Nanobody mutations at the surface of a YdhG-like protein

The target was a YdhG-like domain-containing protein from Micrococcales: MTHGEQDVDEWLDLQTHDLIDGARAVRAAILRTVPDATESVKWQAPNFALDDDFATFSMRRPGTLQVILHTGAKPKPELPAIQVDDVGGRLKWASHNRAIVTFTSNQDVVESLPQFEKTVGAWVKSL

The starting binder was a nanobody (VHH): EVQLVESGGGLVQAGGSLRLFCAASGFLSSRDFLAWLRQAPGKRREWVALILDERVAVYADSVKDRFTISRDNAKNTVSLQMNSLKPEDTAIYFCARRGVGGNILWGQGTQVTVSS

The two are predicted to dock like this:
């Protein structure tokens, strides 16, 4: 069995997913919006962190790219109060501190990038 | 202030090639996202190609494998190589820049006409 940790560039280069080009675009958008973020591969997907994780991709389904925005797993005295505008209804809230953005095509990614960047920026400022 | 000026458009026969250029009159950051869009008569403006980082480009399905976007930071330009042109590629082509912070700048456009 293959094992070991991969960097995000290597992981992306090995994928044949329908939305791999869109995934590279979303990655670039996150890193440009949050220039202090670090990235890693967790749960076989790109993952992004500041003090704790805040965004994780899900690419398990062909034809679908999801970005899970969240507040990480480290113990915190108080959970952050997330303050983001959900213009256009793109966020699917799983809880008060976890939301999912779903893309269904590379064109959907490219057209949605401006709003996605605003959402990520507001998410991170809420942490 | 950055201004974008497209050039290289013209009349070409189907199957031919053109190379479009977009020159910026000011600084282009390596972090800027740069794009080509097009608008055919009576149609909505549509995305053609986006270049994010110097290694990452995304293309509309209708032009993938025929068009190549590239950037030259030393010359302050972005270009679009268009091969195997079809009459349906006829449009005004626009260069666009999205800077860090969400500012979008548009060029005036350049006409590409593909005849049979």
């Amino acid at each position: 069995m293959t094992h070991g940790e991969q960097d995000v560039d290597e992981w992306l280069d090995l994928q044949t997913h329908d939305l791999i080009d869109g995934a590279r675009a979303v990655r670039a958008a996150i890193l440009r919006t949050v220039p202090d973020a670090t990235e890693s591969v967790k749960w076989q997907a790109p993952n992004f962190a500041l003090d704790d994780d805040f965004a994780t991709f899900s690419m398990r389904r062909p034809g679908t790219l999801q970005v899970i925005l969240h507040t990480g797993a480290k113990p915190k005295p108080e959970l952050p109060a997330i303050q983001v505008d959900d213009v256009g209804g793109r966020l699917k809230w799983a809880s008060h501190n976890r939301a999912i953005v779903t893309f269904t095509s590379n064109q959907d990614v490219v057209e949605s990038l401006p709003q996605f960047e605003k959402t990520v920026g507001a998410w991170v400022k809420s942490l | 202030e950055v201004q974008l000026v497209e050039s290289g458009g013209g009349l070409v026969q189907a199957g031919g090639s053109l190379r479009l250029f977009c020159a910026a009159s000011g600084f282009l950051s390596s972090r800027d996202f740069l794009a080509w869009l097009r608008q055919a008569p009576g149609k909505r403006r549509e995305w053609v190609a986006l270049i994010l980082d110097e290694r990452v480009a995304v293309y509309a399905d209708s032009v993938k494998d025929r068009f190549t976007i590239s950037r030259d930071n030393a010359k302050n330009t972005v270009s679009l190589q268009m091969n195997s042109l079809k009459p349906e590629d006829t449009a005004i082509y626009f260069c666009a820049r999205r800077g860090v912070g969400g500012n979008i700048l548009w060029g005036q456009g350049t006409q590409v006409t593909v005849s049979s």

The site lay mainly on two helical stretches of the target, Asp21 to Arg32 and Asn106 to Lys118. On the first, binder Phe33 (CDR1) rested against Ala28, Ala29 and Arg32, while CDR2 covered Asp21, Arg24, Ala25 and Ala28. On the second, binder Trp47 (framework) and Leu50 (CDR2) met Val110, and binder Arg98 (CDR3) met Pro114. Residues are numbered sequentially along each chain, without an antibody scheme.

All structures were predicted, and every effect came from comparing computed interfaces, with nothing measured. Each variant was built on and judged against the template, the best design up to that point.

1. F33L/V56F was expected to be a much weaker binder than the starting design. Leu33 still touched target Arg32 but no longer reached Ala28 or Ala29, while Phe56 lay against target Arg24 as valine had. Binder Leu52 traded target Ala28 for Arg24, and the salt bridge from framework Lys64 to target Asp21 disappeared. Leucine probably covered the alanine patch less well than a ring, although the two mutations were not separated.

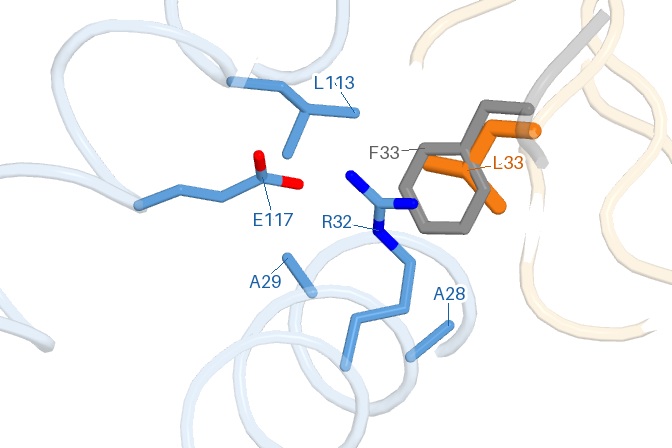
F33L with the old side chain in gray, the new one in orange, and target residues including Ala28, Ala29 and Arg32 in blue. Throughout, dashed lines are the polar contacts of just the one model drawn; the text goes by what most predictions agree on, which may be fewer bonds.

2. D32H/F33M/R98K also gave a far weaker predicted binder. In the template, CDR1 Asp32 only grazed target Arg32, but Phe33 and Arg98 both engaged it, the latter through a backbone hydrogen bond. The variant could not be placed reliably on the target, so there were no new contacts to interpret.

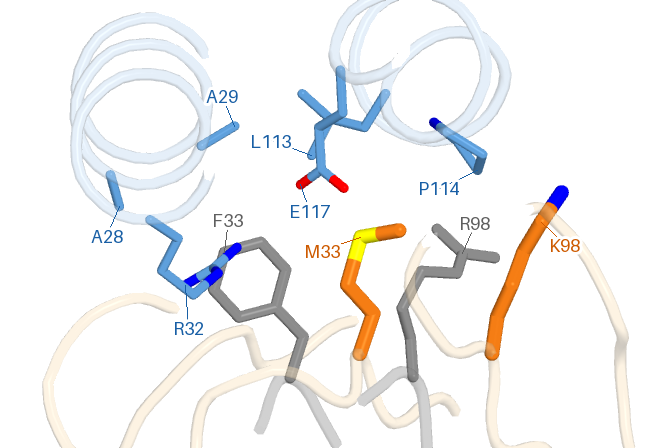
F33M and R98K near target Ala28, Ala29, Arg32 and Pro114.

3. With V56L/V58L, both in CDR2, the nanobody was expected to be a stronger binder. Leu56 stayed on target Arg24, and Leu58 added Ala25 to valine's contacts with target Asp21, Asn106 and Val110. Binder Gly99 gained a backbone hydrogen bond to target Arg32, although the Lys64 salt bridge and the contact of Leu52 with target Ala28 were lost. The longer side chains may have filled the space over the helices better. This variant became the template.

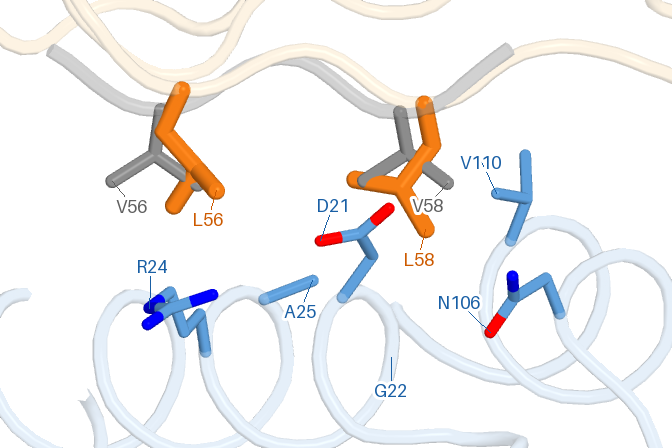
V56L and V58L beside target Asp21, Arg24, Ala25, Asn106 and Val110.

4. R98G was expected to make a much weaker binder. Glycine kept the backbone hydrogen bond to target Arg32 but lost arginine's bond to the backbone of target Val110. Binder Phe33 also came away from target Ala28 and Ala29, and binder Val100 from Arg32. A substantial side chain at 98 therefore seemed to support the neighbouring contacts, perhaps by restraining CDR3.

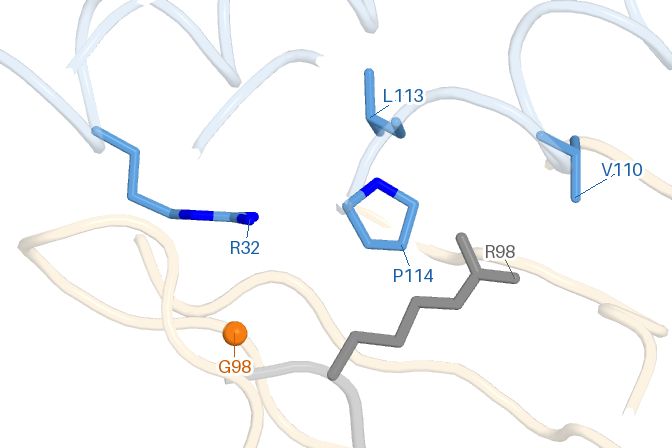
R98G with target Arg32, Val110, Leu113 and Pro114.

5. For D32W/L56W/L58I, the prediction was a far weaker binder. Trp32 was as peripheral as aspartate, and Trp56 reached only target Arg24, so the large rings added no partners. Ile58 retained target Asp21 and Val110 but dropped Ala25 and Asn106, and binder Gly99 lost its hydrogen bond. Isoleucine branches closer to the backbone than leucine and may have fitted less well, though any of the three mutations could have contributed.

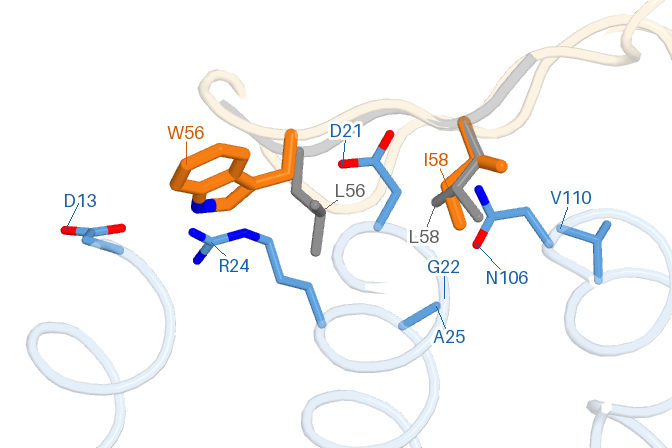
L56W and L58I near target Asp21, Arg24, Ala25, Asn106 and Val110.

6. L52V was expected to be a stronger binder. This CDR2 position touched target Ala25 both before and after, but farther away, CDR3 Gly101 gained a backbone hydrogen bond to target Glu117. The smaller side chain may have let the nanobody settle more closely, although the local contacts did not explain the gain. Val52 was carried into the template.

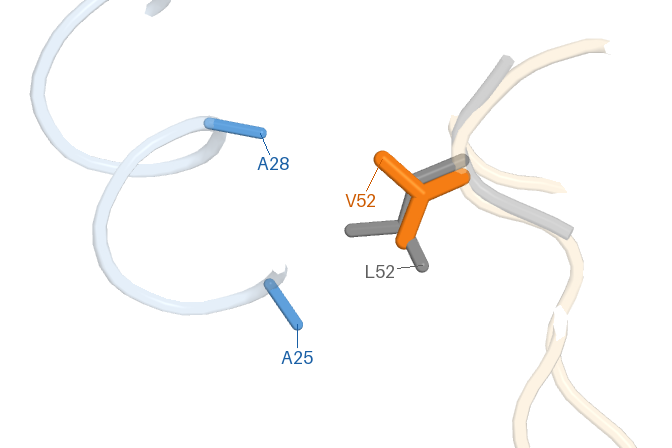
L52V facing target Ala25 and Ala28.

7. R31K, in CDR1, was expected to bind about as well as the template. Lysine kept both the positive charge and the hydrogen bond to target Arg32, a backbone interaction that apparently did not need arginine. The template retained Arg31.

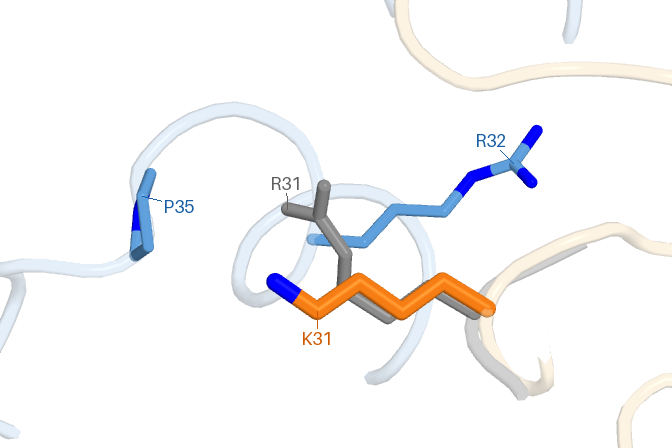
R31K next to target Arg32 and Pro35.

8. F33Q produced a much weaker predicted binder. In this template Phe33 touched target Ala28, Ala29, Arg32 and Leu113, whereas glutamine kept only Arg32. Binder Arg98 lost its bond to target Arg32, and binder Leu58 and Ile104 left target Asn106 and Pro114, respectively. This single mutation suggested that a flexible polar side chain could not replace the ring on a largely nonpolar patch.

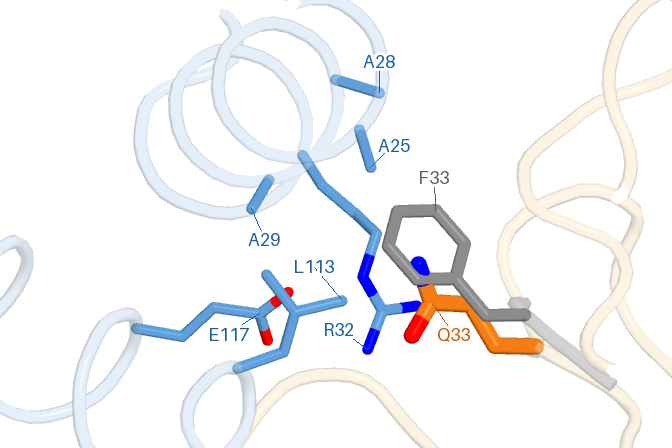
F33Q among target Ala28, Ala29, Arg32 and Leu113.

9. L56K/L58V/G101T was expected to be a far weaker binder. Lys56 formed a salt bridge with target Asp9 and stayed on Arg24, but gave up Asp21. Val58 lost target Ala25, and Thr101 lacked glycine's bond to target Glu117. Binder Arg98 and Ile104 also slipped off target Val110 and Pro114. Neither the new salt bridge nor the restored one at Lys64 evidently made up for these losses.

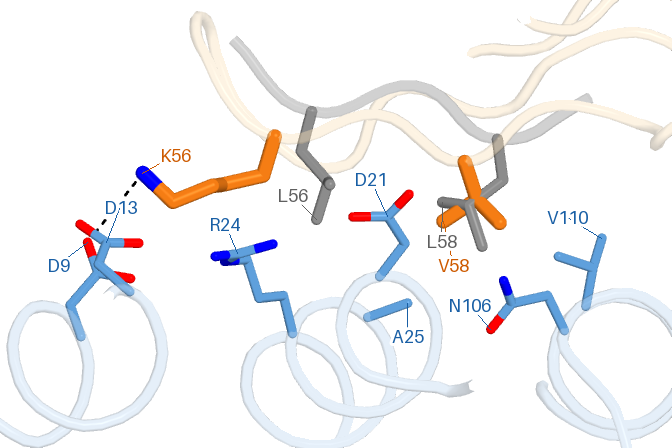
L56K and L58V with target Asp9, Asp21, Arg24, Ala25 and Val110.

10. The CDR3 pair G99D/G101N likewise yielded a much weaker predicted binder. The glycines had made backbone hydrogen bonds to target Arg32 and Glu117, and both bonds vanished. Asp99 only brushed Arg32 despite its complementary charge, and Asn101 found no lasting partner. Contacts with target Ala25, Val110 and Pro114 were lost elsewhere. Glycine permits tight turns and close approach, which this loop may have needed.

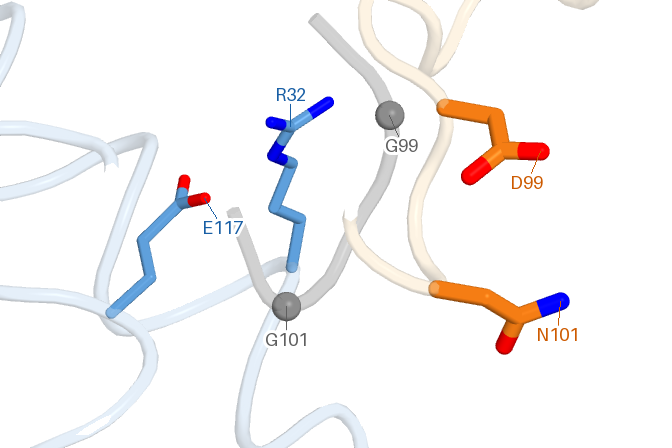
G99D and G101N near target Arg32 and Glu117.

11. I104V was expected to be neither a stronger nor a weaker binder. Both side chains at this CDR3 position lay against target Pro114, so isoleucine's extra carbon appeared dispensable. The template stayed as it was.

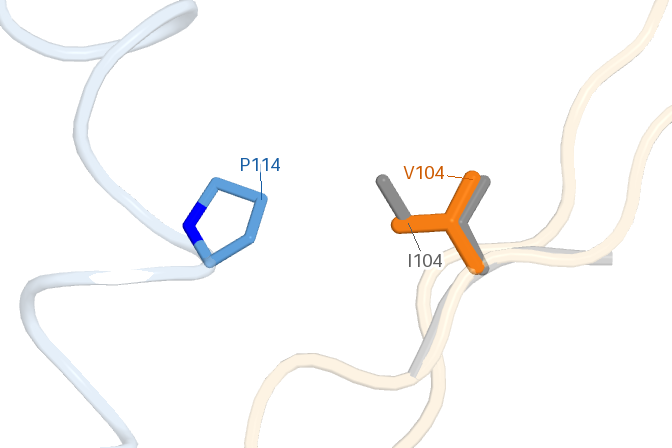
I104V against target Pro114.

12. With F33N/V100N/G102W, a far weaker binder was expected. Asn33 held none of the ring's contacts, and Asn100 only grazed target Arg32, against which valine had packed. Trp102 exchanged glycine's backbone bond to target Glu117 for contact with Pro114. Binder Arg98 lost both hydrogen bonds and gained a salt bridge to target Glu117, but sat near the like charge of target Arg32. Losing Phe33 could have sufficed, judging from variant 8.

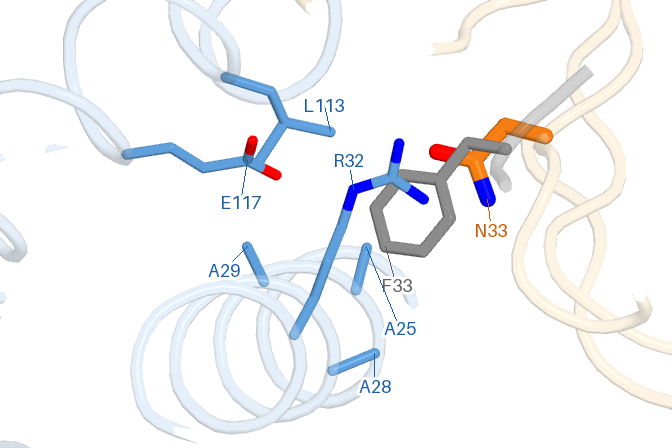
F33N with target Ala28, Ala29, Arg32 and Leu113.

13. G99Q/V100Y/G102I was expected to be a much weaker binder too. Gln99 and Ile102 lost the glycines' backbone bonds to target Arg32 and Glu117, and Tyr100 moved from target Arg32 to Thr33. The unmutated Gly101 lost its bond as well, and binder Arg98 and Ile104 left target Val110 and Pro114. The added bulk probably kept CDR3 from lying close to the helices.

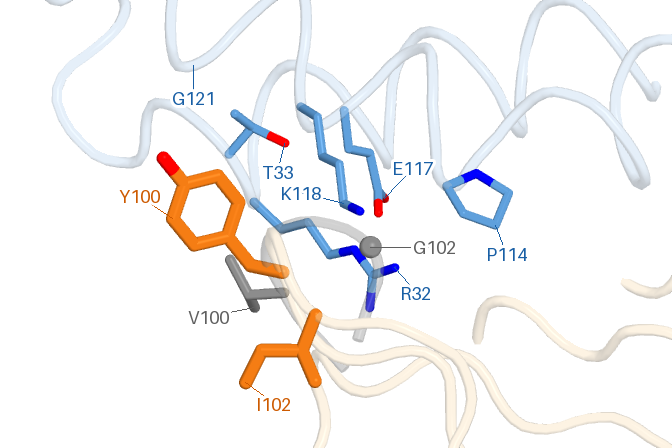
V100Y and G102I beside target Arg32, Thr33 and Glu117.

14. L56V/R98F/I104V came out as a predicted binder of about the same strength, and was not adopted. Val56 kept target Arg24 but lost Asp21, and Val104 stayed on target Pro114. Phe98 could not make arginine's hydrogen bond to the target Val110 backbone, yet it preserved the backbone bond to Arg32 and the packing on Val110 and Pro114. Set beside R98G, this suggested that bulk mattered more than charge at 98.

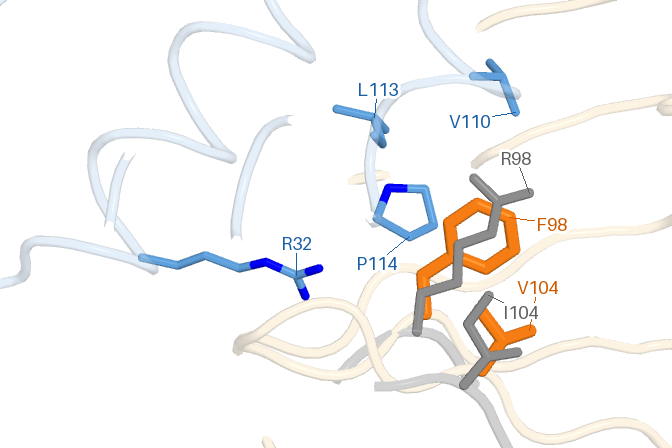
R98F and I104V near target Arg32, Val110, Leu113 and Pro114.

15. F33Y was expected to be a far weaker binder. Tyrosine formed hydrogen bonds with target Arg32 and Glu117 and touched Leu113 and Pro114, but left Ala28 and Ala29, and the nanobody shifted on the target. Binder Val52 and Lys64 gained polar contacts, while Arg98 and Gly99 lost their backbone bonds to target Arg32. The hydroxyl apparently drew the ring off the alanine patch, and the new bonds did not compensate.

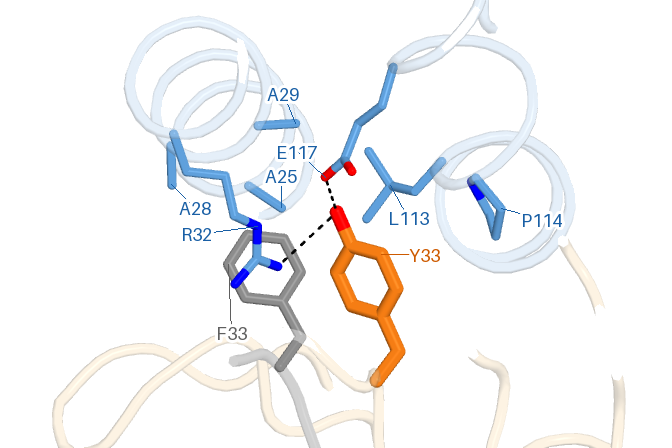
F33Y among target Ala28, Ala29, Arg32, Leu113 and Glu117.

16. For V52H/L56R, the expectation was a weaker binder. His52 added target Arg24 and Ala28 to valine's contact with Ala25. Arg56 made salt bridges to target Asp9 and Asp13, but left Asp21 and sat close to the positive Arg24. Binder Leu58, Arg98 and Gly101 each lost a contact on the second helical stretch. Crowding at 52 or repulsion at 56 could have been responsible.

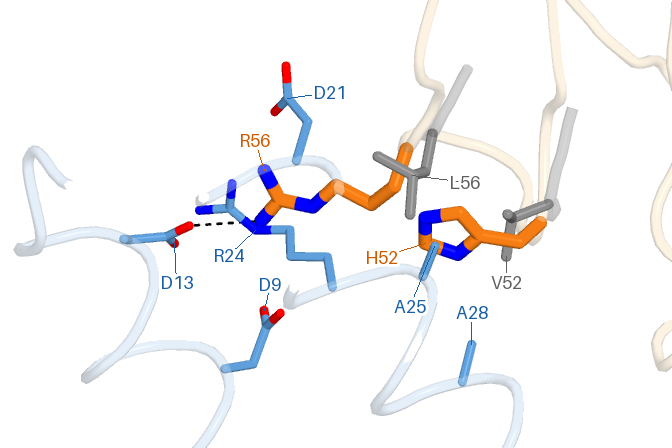
V52H and L56R with target Asp9, Asp13, Arg24, Ala25 and Ala28.

17. L34M/R98Y/I104V was expected to be a stronger binder and became the template. Tyr98 gave up arginine's hydrogen bond to the target Val110 backbone, kept the bond to Arg32, and extended the packing from Val110 and Pro114 to Leu113. Val104 remained on target Pro114, and CDR1 position 34 had no stable target contact with either side chain. The broader nonpolar contact of Tyr98 was a plausible cause, but an indirect effect of Met34 could not be excluded.

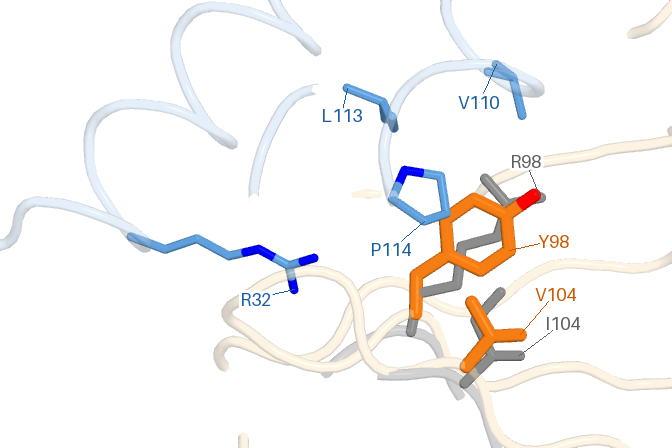
R98Y and I104V against target Arg32, Val110, Leu113 and Pro114.

18. R31N left the predicted binding strength essentially unchanged, and Arg31 was retained. Asparagine preserved the backbone hydrogen bond to target Arg32, and framework Trp47 picked up a contact with target Asn106. Together with R31K, this suggested that position 31 needed neither a long side chain nor a charge.

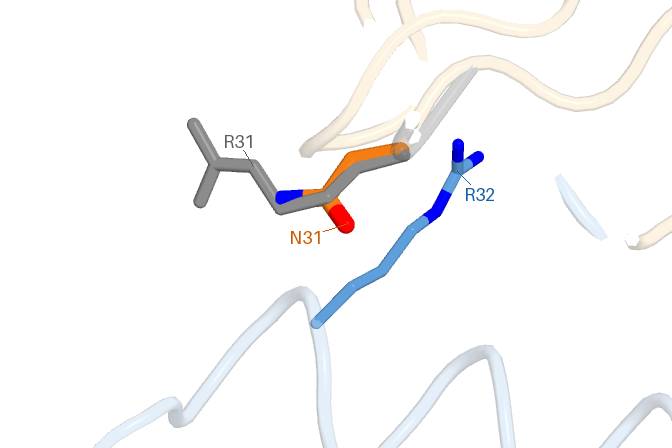
R31N next to target Arg32.

The best design was variant 17, which carried L34M/L52V/V56L/V58L/R98Y/I104V relative to the start. It had a confidently predicted interface and was expected to be a much stronger binder than the starting nanobody.

Its sequence was: EVQLVESGGGLVQAGGSLRLFCAASGFLSSRDFMAWLRQAPGKRREWVALIVDERLALYADSVKDRFTISRDNAKNTVSLQMNSLKPEDTAIYFCARYGVGGNVLWGQGTQVTVSS

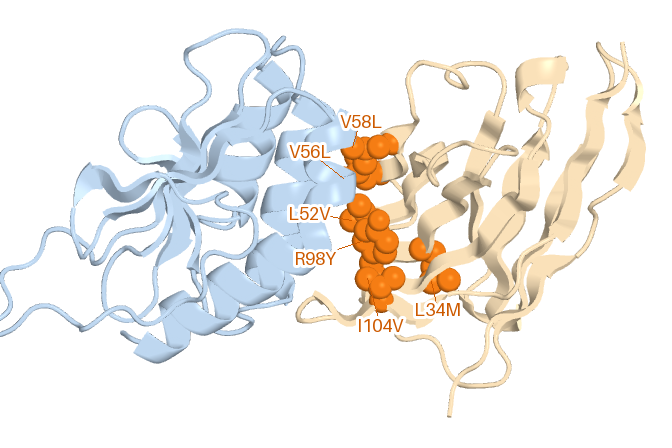
The whole final complex, with the target in pale blue, the binder in pale orange and the side chains that differ from the start as orange spheres.

For this target, the predictions favored phenylalanine at binder position 33, over target Ala28, Ala29, Arg32 and Leu113. Every variant that replaced it fared far worse, even with tyrosine. In CDR2 they favored moderate aliphatic side chains: valine at 52 against target Ala25, and leucines at 56 and 58 around target Asp21, Arg24, Ala25 and Asn106. Binder Trp47 and Leu50 covered target Val110 but were never varied.

In CDR3, the predictions favored a large side chain at 98, with tyrosine spanning target Val110, Leu113 and Pro114 in the best design. They also favored a compact Gly99-Val100-Gly101-Gly102 loop, whose backbone could hydrogen-bond to target Arg32 and Glu117. Position 104 accepted isoleucine or valine, and position 31 tolerated lysine or asparagine. The changes to avoid were glycine at 98 and, on the evidence of combined mutations only, larger residues in place of the CDR3 glycines and aromatic or positive side chains at 56. Variants that gained salt bridges while losing close packing were consistently predicted to be weaker binders.